What makes a minibinder better against the MutT protein from Bacillus?

The target is the DNA mismatch repair protein MutT from Bacillus (possibly one domain of it), with this sequence: MGYIEDMRQLVGNRPLILVGAHVIIINEKNELLLQLRSEKNIWCIPGGALECGESLEETAKREIYEETGLITEDLQFFHMFSGTDFFSIYPNGDQVYGVMAVYVCHHFHGSLQVDKQESKDLRFYSFDTLPETLAPQHKLILPLINGLTINKGCPAD

The binder is a 91-residue minibinder, and the starting design reads: MERFTLTIVVLFYDRGGGRVRPKEPLEYLDGPEATIRDITLEEAREIRDRVIREALEVLERNPEIDYVDLYFQVQAEDGRPKREYHPLRRR

The two are predicted to dock like this:
Amino acid sequence: MGYIEDMRQLVGNRPLILVGAHVIIINEKNELLLQLRSEKNIWCIPGGALECGESLEETAKREIYEETGLITEDLQFFHMFSGTDFFSIYPNGDQVYGVMAVYVCHHFHGSLQVDKQESKDLRFYSFDTLPETLAPQHKLILPLINGLTINKGCPAD
Amino acid sequence: MERFTLTIVVLFYDRGGGRVRPKEPLEYLDGPEATIRDITLEEAREIRDRVIREALEVLERNPEIDYVDLYFQVQAEDGRPKREYHPLRRR
């Protein structure tokens, strides 16, 4: 039983402020991992909502492991995003002001494991060839990192 | 009897979330990751329990280490991954 489900039973469709953690996982080719969601054919940066008792780092590691099978070794905080650009009205009428913590990870273990009940695909993309069907809020943040995270694991380049 | 591959990942961190590597290797790991092939599920459980015990001993002996994350992933011979064990964090 999750925090969000409990709160919706109490408040209905009224706005909630929900905090999530997402991880920009970058491989040795400087490609980022995206997840194709089963229900919507939308590519997303993997991540998910904070649960009671977790730090944002804990949320990030848990959601990445659950959704991709990857084990993040180093999470580097990048940015926190919020405000009206991160407001959503879901099809059922639920209203959310999202607070999105974004981490970058260059060192990870394990192999990609697609859970076909949650995801259709997991794929590394070059920043130059991102899919057109990215989630709208994730489109807002990806251009901001193109010049900042390139060669993050290398001094000078 | 069905055979499996066990992948082990053990990551130690300080209070600031910085990576820490213990001076001594663990029995099954010389770095953060090890793969053990051609074992039974019972052998995987025995190895898991021993790795957890060793990791807790590292925490006890090394006060600069705040916590450890432990992951155990099992893959069957047919290549299907199985997540037999939930990730663990110990302080």
């Amino acid at each position: 039983m999750g925090y969000i489900e409990d709160m919706r039973q109490l408040v209905g469709n009224r706005p909630l402020i929900l905090v999530g953690a997402h991880v920009i996982i970058i491989n040795e080719k400087n490609e980022l991992l995206l997840q194709l969601r089963s229900e919507k054919n939308i590519w997303c940066i993997p991540g998910g909502a904070l649960e009671c008792g977790e730090s944002l780092e804990e949320t990030a590691k848990r959601e990445i492991y659950e959704e991709t099978g990857l084990i993040t070794e180093d999470l580097q905080f990048f940015h926190m995003f919020s405000g009206t650009d991160f407001f959503s009205i879901y099809p059922n009428g639920d209203q959310v002001y999202g607070v999105m913590a974004v981490y970058v990870c260059h060192h990870f273990h394990g192999s990609l494991q697609v859970d076909k009940q949650e995801s259709k695909d997991l794929r590394f993309y070059s920043f130059d060839t991102l899919p057109e069907t990215l989630a709208p809020q994730h489109k807002l943040i990806l251009p901001l990192i193109n010049g900042l995270t390139i060669n993050k694991g290398c001094p000078a380049d | 009897m069905e055979r499996f591959t066990l992948t082990i990942v053990v990551l130690f961190y300080d209070r600031g979330g910085g990576r820490v590597r213990p001076k001594e290797p663990l029995e099954y790991l010389d770095g953060p990751e090890a793969t053990i092939r051609d074992i039974t599920l019972e052998e995987a459980r025995e190895i898991r329990d021993r790795v957890i015990r060793e990791a807790l001993e590292v925490l006890e002996r090394n006060p600069e280490i705040d916590y450890v994350d432990l992951y155990f992933q099992v893959q069957a011979e047919d290549g299907r991954p199985k997540r037999e064990y939930h990730p663990l964090r110990r302080r």

The site on the target combines a helix and nearby loops. The helix offers Glu58, Lys61, Arg62, Tyr65, Glu66, Glu67 and Thr68; the loops add Gly69, Ile71, Thr72 and Glu73, then Gln113, Val114 and Asp115. It is a mixed surface, rich in acid, with two basic residues and some greasy or aromatic patches. In the starting design, binder Leu11 and Arg19 met target Glu73, binder Asp69 paired with target Lys61, binder Tyr71 lay against target Tyr65 and Ile71, and binder Arg89 paired with target Glu57 and Glu58. The structures are models, and whether each change helped or hurt binding was computed, never measured.

The first variant carried p.Tyr71Val, in strand 3 of the binder. Tyr71 had been packing against target Tyr65 and Ile71. The replacement was predicted to impair binding, so the starting design stayed the best design so far. The model gave no reliable placement for this variant, so Val71's contacts can't be read. A likely reason is that valine is smaller and has no aromatic ring to cover Tyr65 and Ile71.

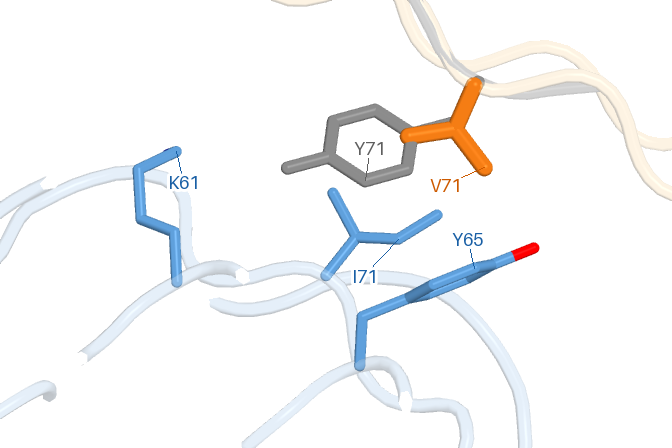
Close-up of p.Tyr71Val laid onto the earlier design's pose, with the old side chain gray, the new one orange, and target Lys61, Tyr65 and Ile71 blue. Throughout, dashed lines are the polar contacts of just the one model drawn; the description keeps to bonds found in a majority of the models.

Next came p.Tyr67Ile, also in strand 3. Tyr67 made only a light contact with target Glu57. This variant too was predicted to impair binding, and it was not carried forward. Again the model did not settle on a dependable arrangement. Isoleucine is nonpolar and tyrosine has a polar hydroxyl, so the swap may have suited the neighborhood of an acidic residue less well, but a contact that light makes this tentative.

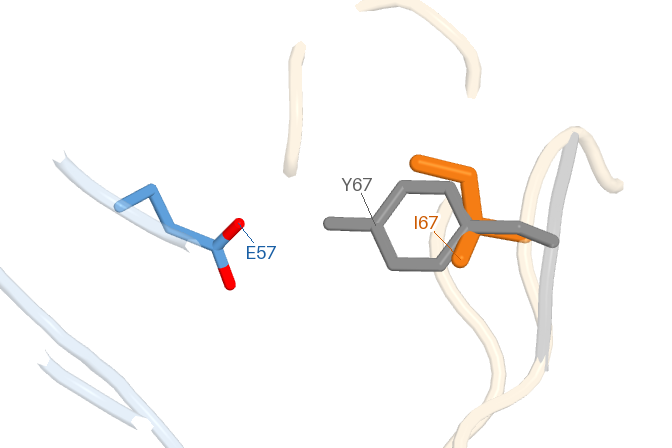
Close-up of p.Tyr67Ile laid onto the earlier design's pose, with target Glu57 shown.

The following variant had p.Gly17Asn, in a loop of the binder. Gly17 had no lasting contact with the target. The replacement was predicted to improve binding, and it became the best design so far. Asn17 now grazed target Glu57. Asparagine is polar and uncharged, so it can sit near a glutamate without repelling it, which may have helped a little.

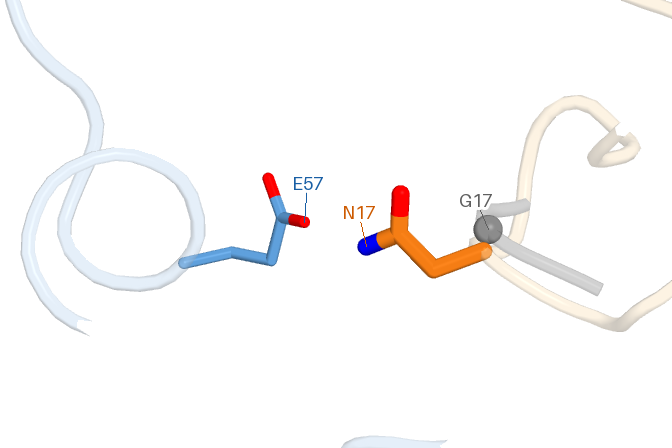
Close-up of p.Gly17Asn, with target Glu57 shown.

Two replacements were then made together: p.Arg37Glu in strand 2 and p.Leu59Met in helix 1. Neither Arg37 nor Leu59 held any steady contact with the target. The pair was predicted to improve binding and was kept. Glu37 and Met59 didn't reach the target either, so the contacts don't explain the gain, and nothing here shows which replacement mattered.

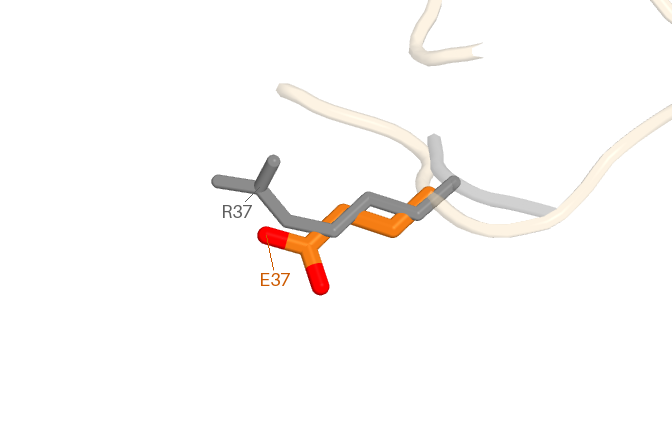
Close-up of p.Arg37Glu, with no target residue close enough to be drawn.

On that background, p.Asp69Asn was tried in strand 3. Asp69 formed a salt bridge with target Lys61, although it also sat near target Glu57, which carries the same negative charge. The variant was predicted to impair binding strongly, and the best design so far was unchanged. No trustworthy pose came out of the model. Asparagine is close to aspartate in size but has no charge, so the likely loss is the attraction to Lys61, which seems to have outweighed any relief near Glu57.

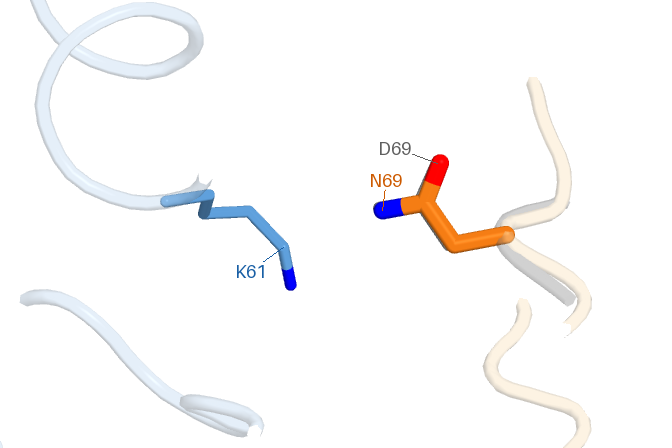
Close-up of p.Asp69Asn laid onto the earlier design's pose, with target Lys61 shown.

p.Ala34Gly, in strand 2, came next. Ala34 had no steady contact with the target. Binding was predicted to improve, and the replacement was carried forward. Gly34 made no target contact of its own, so the interface offers no explanation.

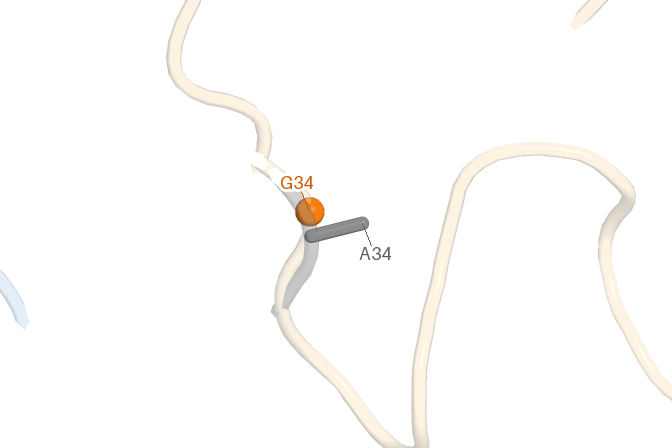
Close-up of p.Ala34Gly, with no target residue close enough to be drawn.

The next variant, p.Leu11Ile, changed a strand 1 residue that packed against target Glu73. It was predicted to impair binding strongly and was dropped. The model could not place the variant with confidence. Leucine and isoleucine have the same size and greasiness and differ only in where they branch, so the shape of the side chain may matter here.

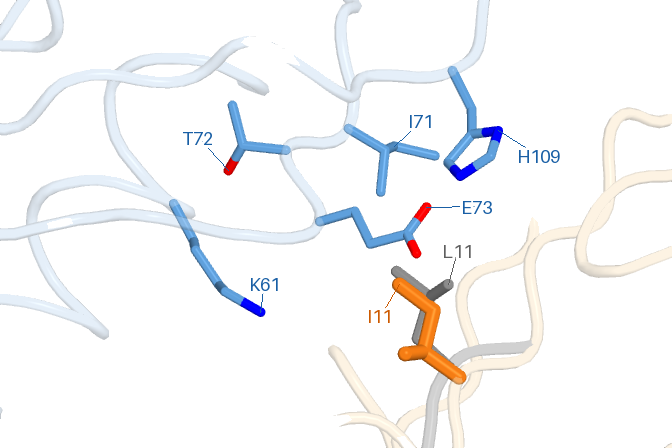
Close-up of p.Leu11Ile, with target Lys61, Ile71, Thr72, Glu73 and His109 shown.

Two loop replacements followed in one variant: p.Arg21Gln and p.Pro32Asn. Arg21 held a salt bridge with target Glu73, and Pro32 lay against target His109. Together they were predicted to impair binding, so neither was kept. Gln21 had no steady contact, and Asn32 only brushed Glu73. Elsewhere, binder Pro81 lost its packing on target Gln113, while binder Lys82 took up packing there and binder Glu84 gained a hydrogen bond to target Tyr65. Losing a positive charge opposite Glu73 is a plausible cause, but the two replacements can't be separated.

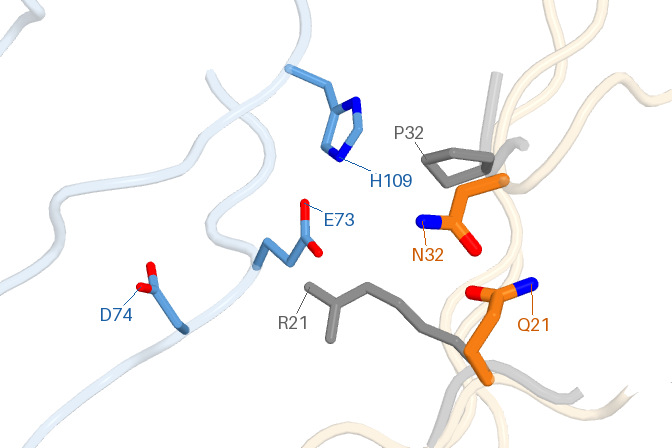
Close-up of p.Arg21Gln and p.Pro32Asn, with target Glu73, Asp74 and His109 shown.

p.Pro81Val was tried in strand 4, where Pro81 packed against target Gln113. This was predicted to improve binding, and the variant became the best design so far. Val81 touched Gln113, Val114 and Asp115, but only lightly. Binder Tyr13 gained a hydrogen bond to target Glu73, and binder Arg89 gained packing on target Glu58. The benefit may therefore come more from those contacts than from Val81 itself.

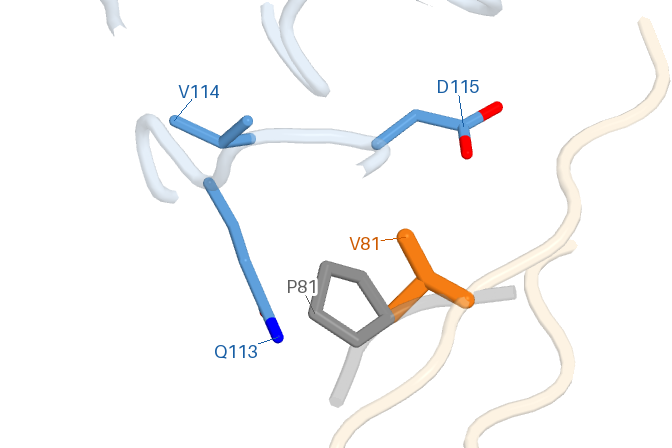
Close-up of p.Pro81Val, the old binder laid onto the new pose, with target Gln113, Val114 and Asp115 shown.

Then p.Asp66Ser was made in strand 3, at a position with no steady target contact. Predicted binding was essentially unchanged, and the replacement was not adopted. Ser66 stayed clear of the target as well, which fits a position that plays little direct part.

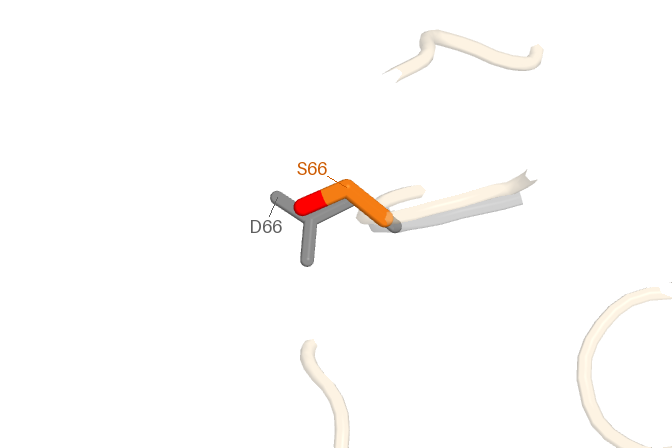
Close-up of p.Asp66Ser, with no target residue close enough to be drawn.

The variant with p.Ile39Val altered strand 2, again where the old side chain did not hold on to the target. Binding was predicted to stay about level, and Ile39 was retained. Val39 made no steady contact, and the change is a small one between two greasy side chains.

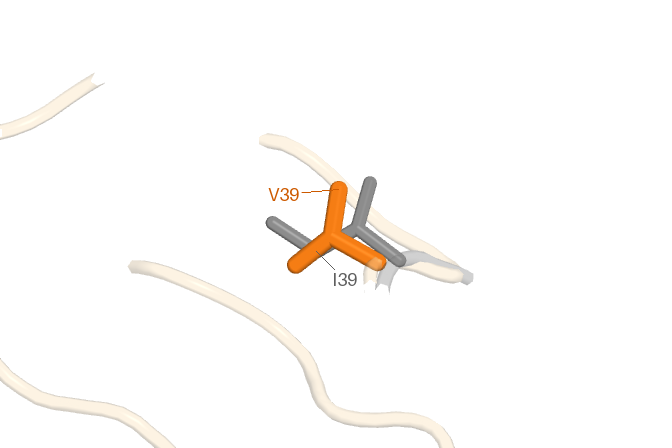
Close-up of p.Ile39Val, with no target residue close enough to be drawn.

Another double variant joined p.Gln73Lys in strand 3 with p.Arg83Tyr in strand 4. Gln73 lightly touched target Tyr65 and Gln113. Arg83 packed on target Tyr65, Glu66 and Gly69, and its side chain hydrogen-bonded to the backbone of Glu66 and Gln113. The pair was predicted to impair binding and was set aside. Lys73 kept the same light touches. Tyr83 still packed well, now on Gln113 too, and formed a hydrogen bond to Gln113, but both of arginine's bonds to the target backbone were gone. That loss may be the reason, though the two replacements were not tested apart.

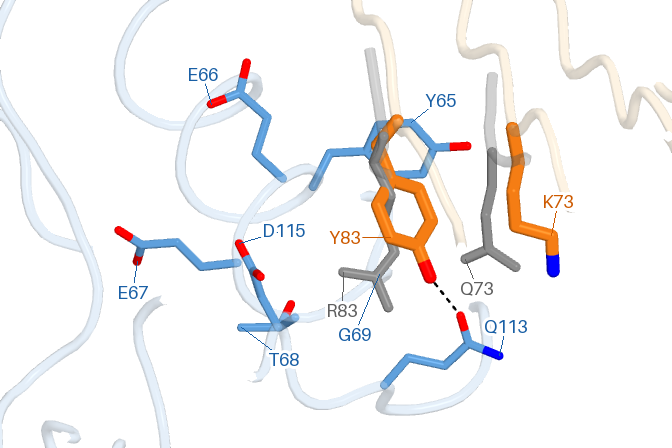
Close-up of p.Gln73Lys and p.Arg83Tyr, with target Tyr65, Glu66, Glu67, Thr68, Gly69, Gln113 and Asp115 shown.

Binder position 71 was revisited with p.Tyr71Leu. Tyr71 was still packing on target Tyr65 and Ile71. The variant was predicted to impair binding strongly, and Tyr71 stayed. Leu71 packed on the same two residues, yet contacts disappeared around it: binder Leu11's packing on target Glu73, binder Tyr13's hydrogen bond to Glu73, and a hydrogen bond from the backbone of binder Phe72 to target Tyr65. Leucine is greasy but not aromatic and is smaller than tyrosine, so grease alone was probably not enough.

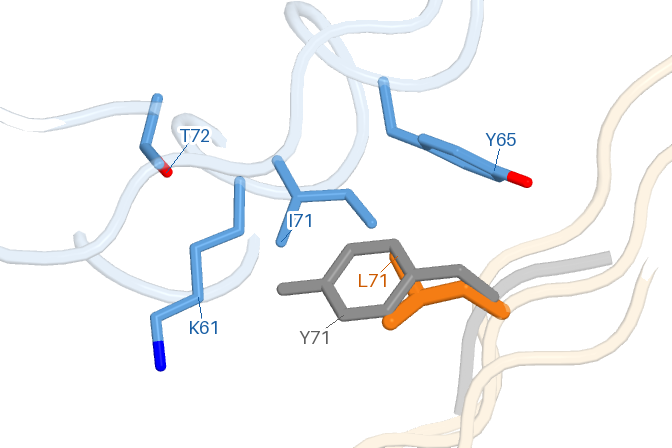
Close-up of p.Tyr71Leu, with target Lys61, Tyr65, Ile71 and Thr72 shown.

Binder position 83 was also tried again, this time alone, as p.Arg83Pro. The arginine had the same packing and backbone hydrogen bonds described above. This variant was predicted to impair binding strongly and was rejected. Pro83 packed only on target Tyr65 and Glu66, and the contacts of binder Leu11 and Tyr13 with Glu73 vanished as well. Proline's side chain is short and cannot hydrogen-bond, which likely explains much of the loss.

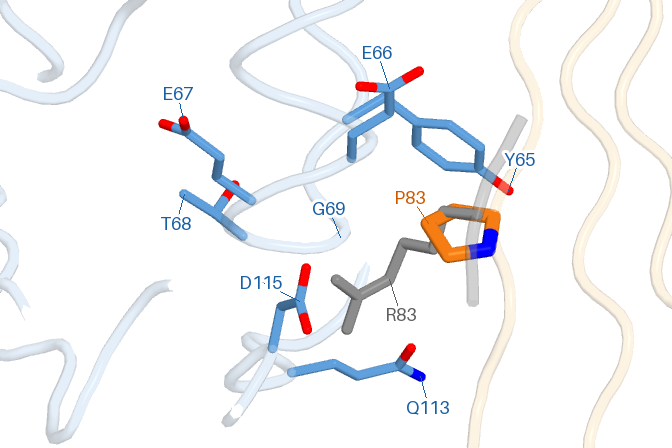
Close-up of p.Arg83Pro, with target Tyr65, Glu66, Glu67, Thr68, Gly69, Gln113 and Asp115 shown.

The last variant was p.Thr35Ser, in strand 2, where Thr35 had no steady target contact. Predicted binding barely moved, and the threonine was kept. Ser35 made no steady contact either; it is a slightly smaller side chain that keeps the hydroxyl.

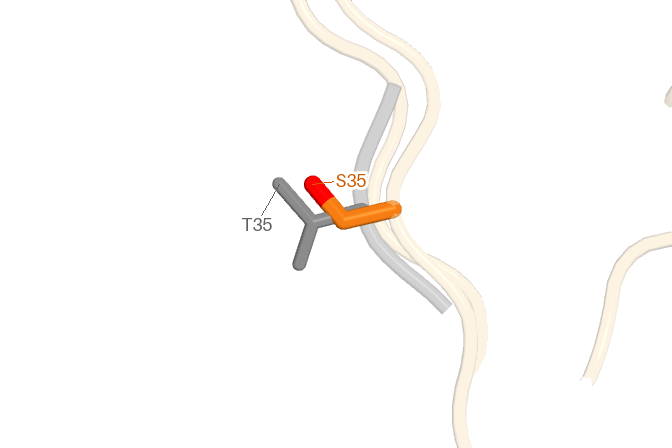
Close-up of p.Thr35Ser, with no target residue close enough to be drawn.

The overall best was therefore the design carrying p.Gly17Asn, p.Arg37Glu, p.Leu59Met, p.Ala34Gly and p.Pro81Val, predicted to bind far better than the starting design: MERFTLTIVVLFYDRGNGRVRPKEPLEYLDGPEGTIEDITLEEAREIRDRVIREALEVMERNPEIDYVDLYFQVQAEDGRVKREYHPLRRR

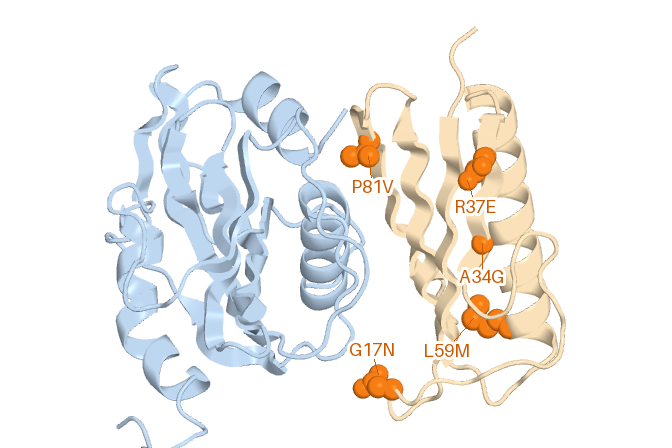
The whole final complex, with the target pale blue, the binder pale orange, and the side chains that differ from the start as orange spheres.

What does this target want from a binder? The predictions favor a large aromatic at binder position 71, against target Tyr65 and Ile71, since both valine and leucine did worse there. They favor a negative charge at position 69 to pair with target Lys61; neutral asparagine was a poor substitute. At position 83 they favor arginine, which packs on target Tyr65, Glu66 and Gly69 and hydrogen-bonds to the backbone of Glu66 and Gln113. Proline failed there on its own, and tyrosine did worse alongside a second change. Leucine is favored at position 11, beside target Glu73, and even isoleucine was costly.

Target Glu73 and Glu58 also call for positive partners. In the final model, binder Arg19 and Arg89 fill those roles, with binder Tyr13 hydrogen-bonding to Glu73, but none of these three was varied, so their value is inferred from contacts alone. Near target Gln113, Val114 and Asp115, valine at position 81 was preferred to proline. Asparagine at position 17, close to target Glu57, was favored over glycine.

What to avoid is trimming the aromatic at 71, neutralizing the charge at 69, or giving up the arginine at 83. Away from the interface, small changes at 35, 39 and 66 made little difference, while those at 34, and at 37 and 59 together, were predicted to help for reasons the contacts don't reveal. Such positions are worth testing, but they teach less about the target itself.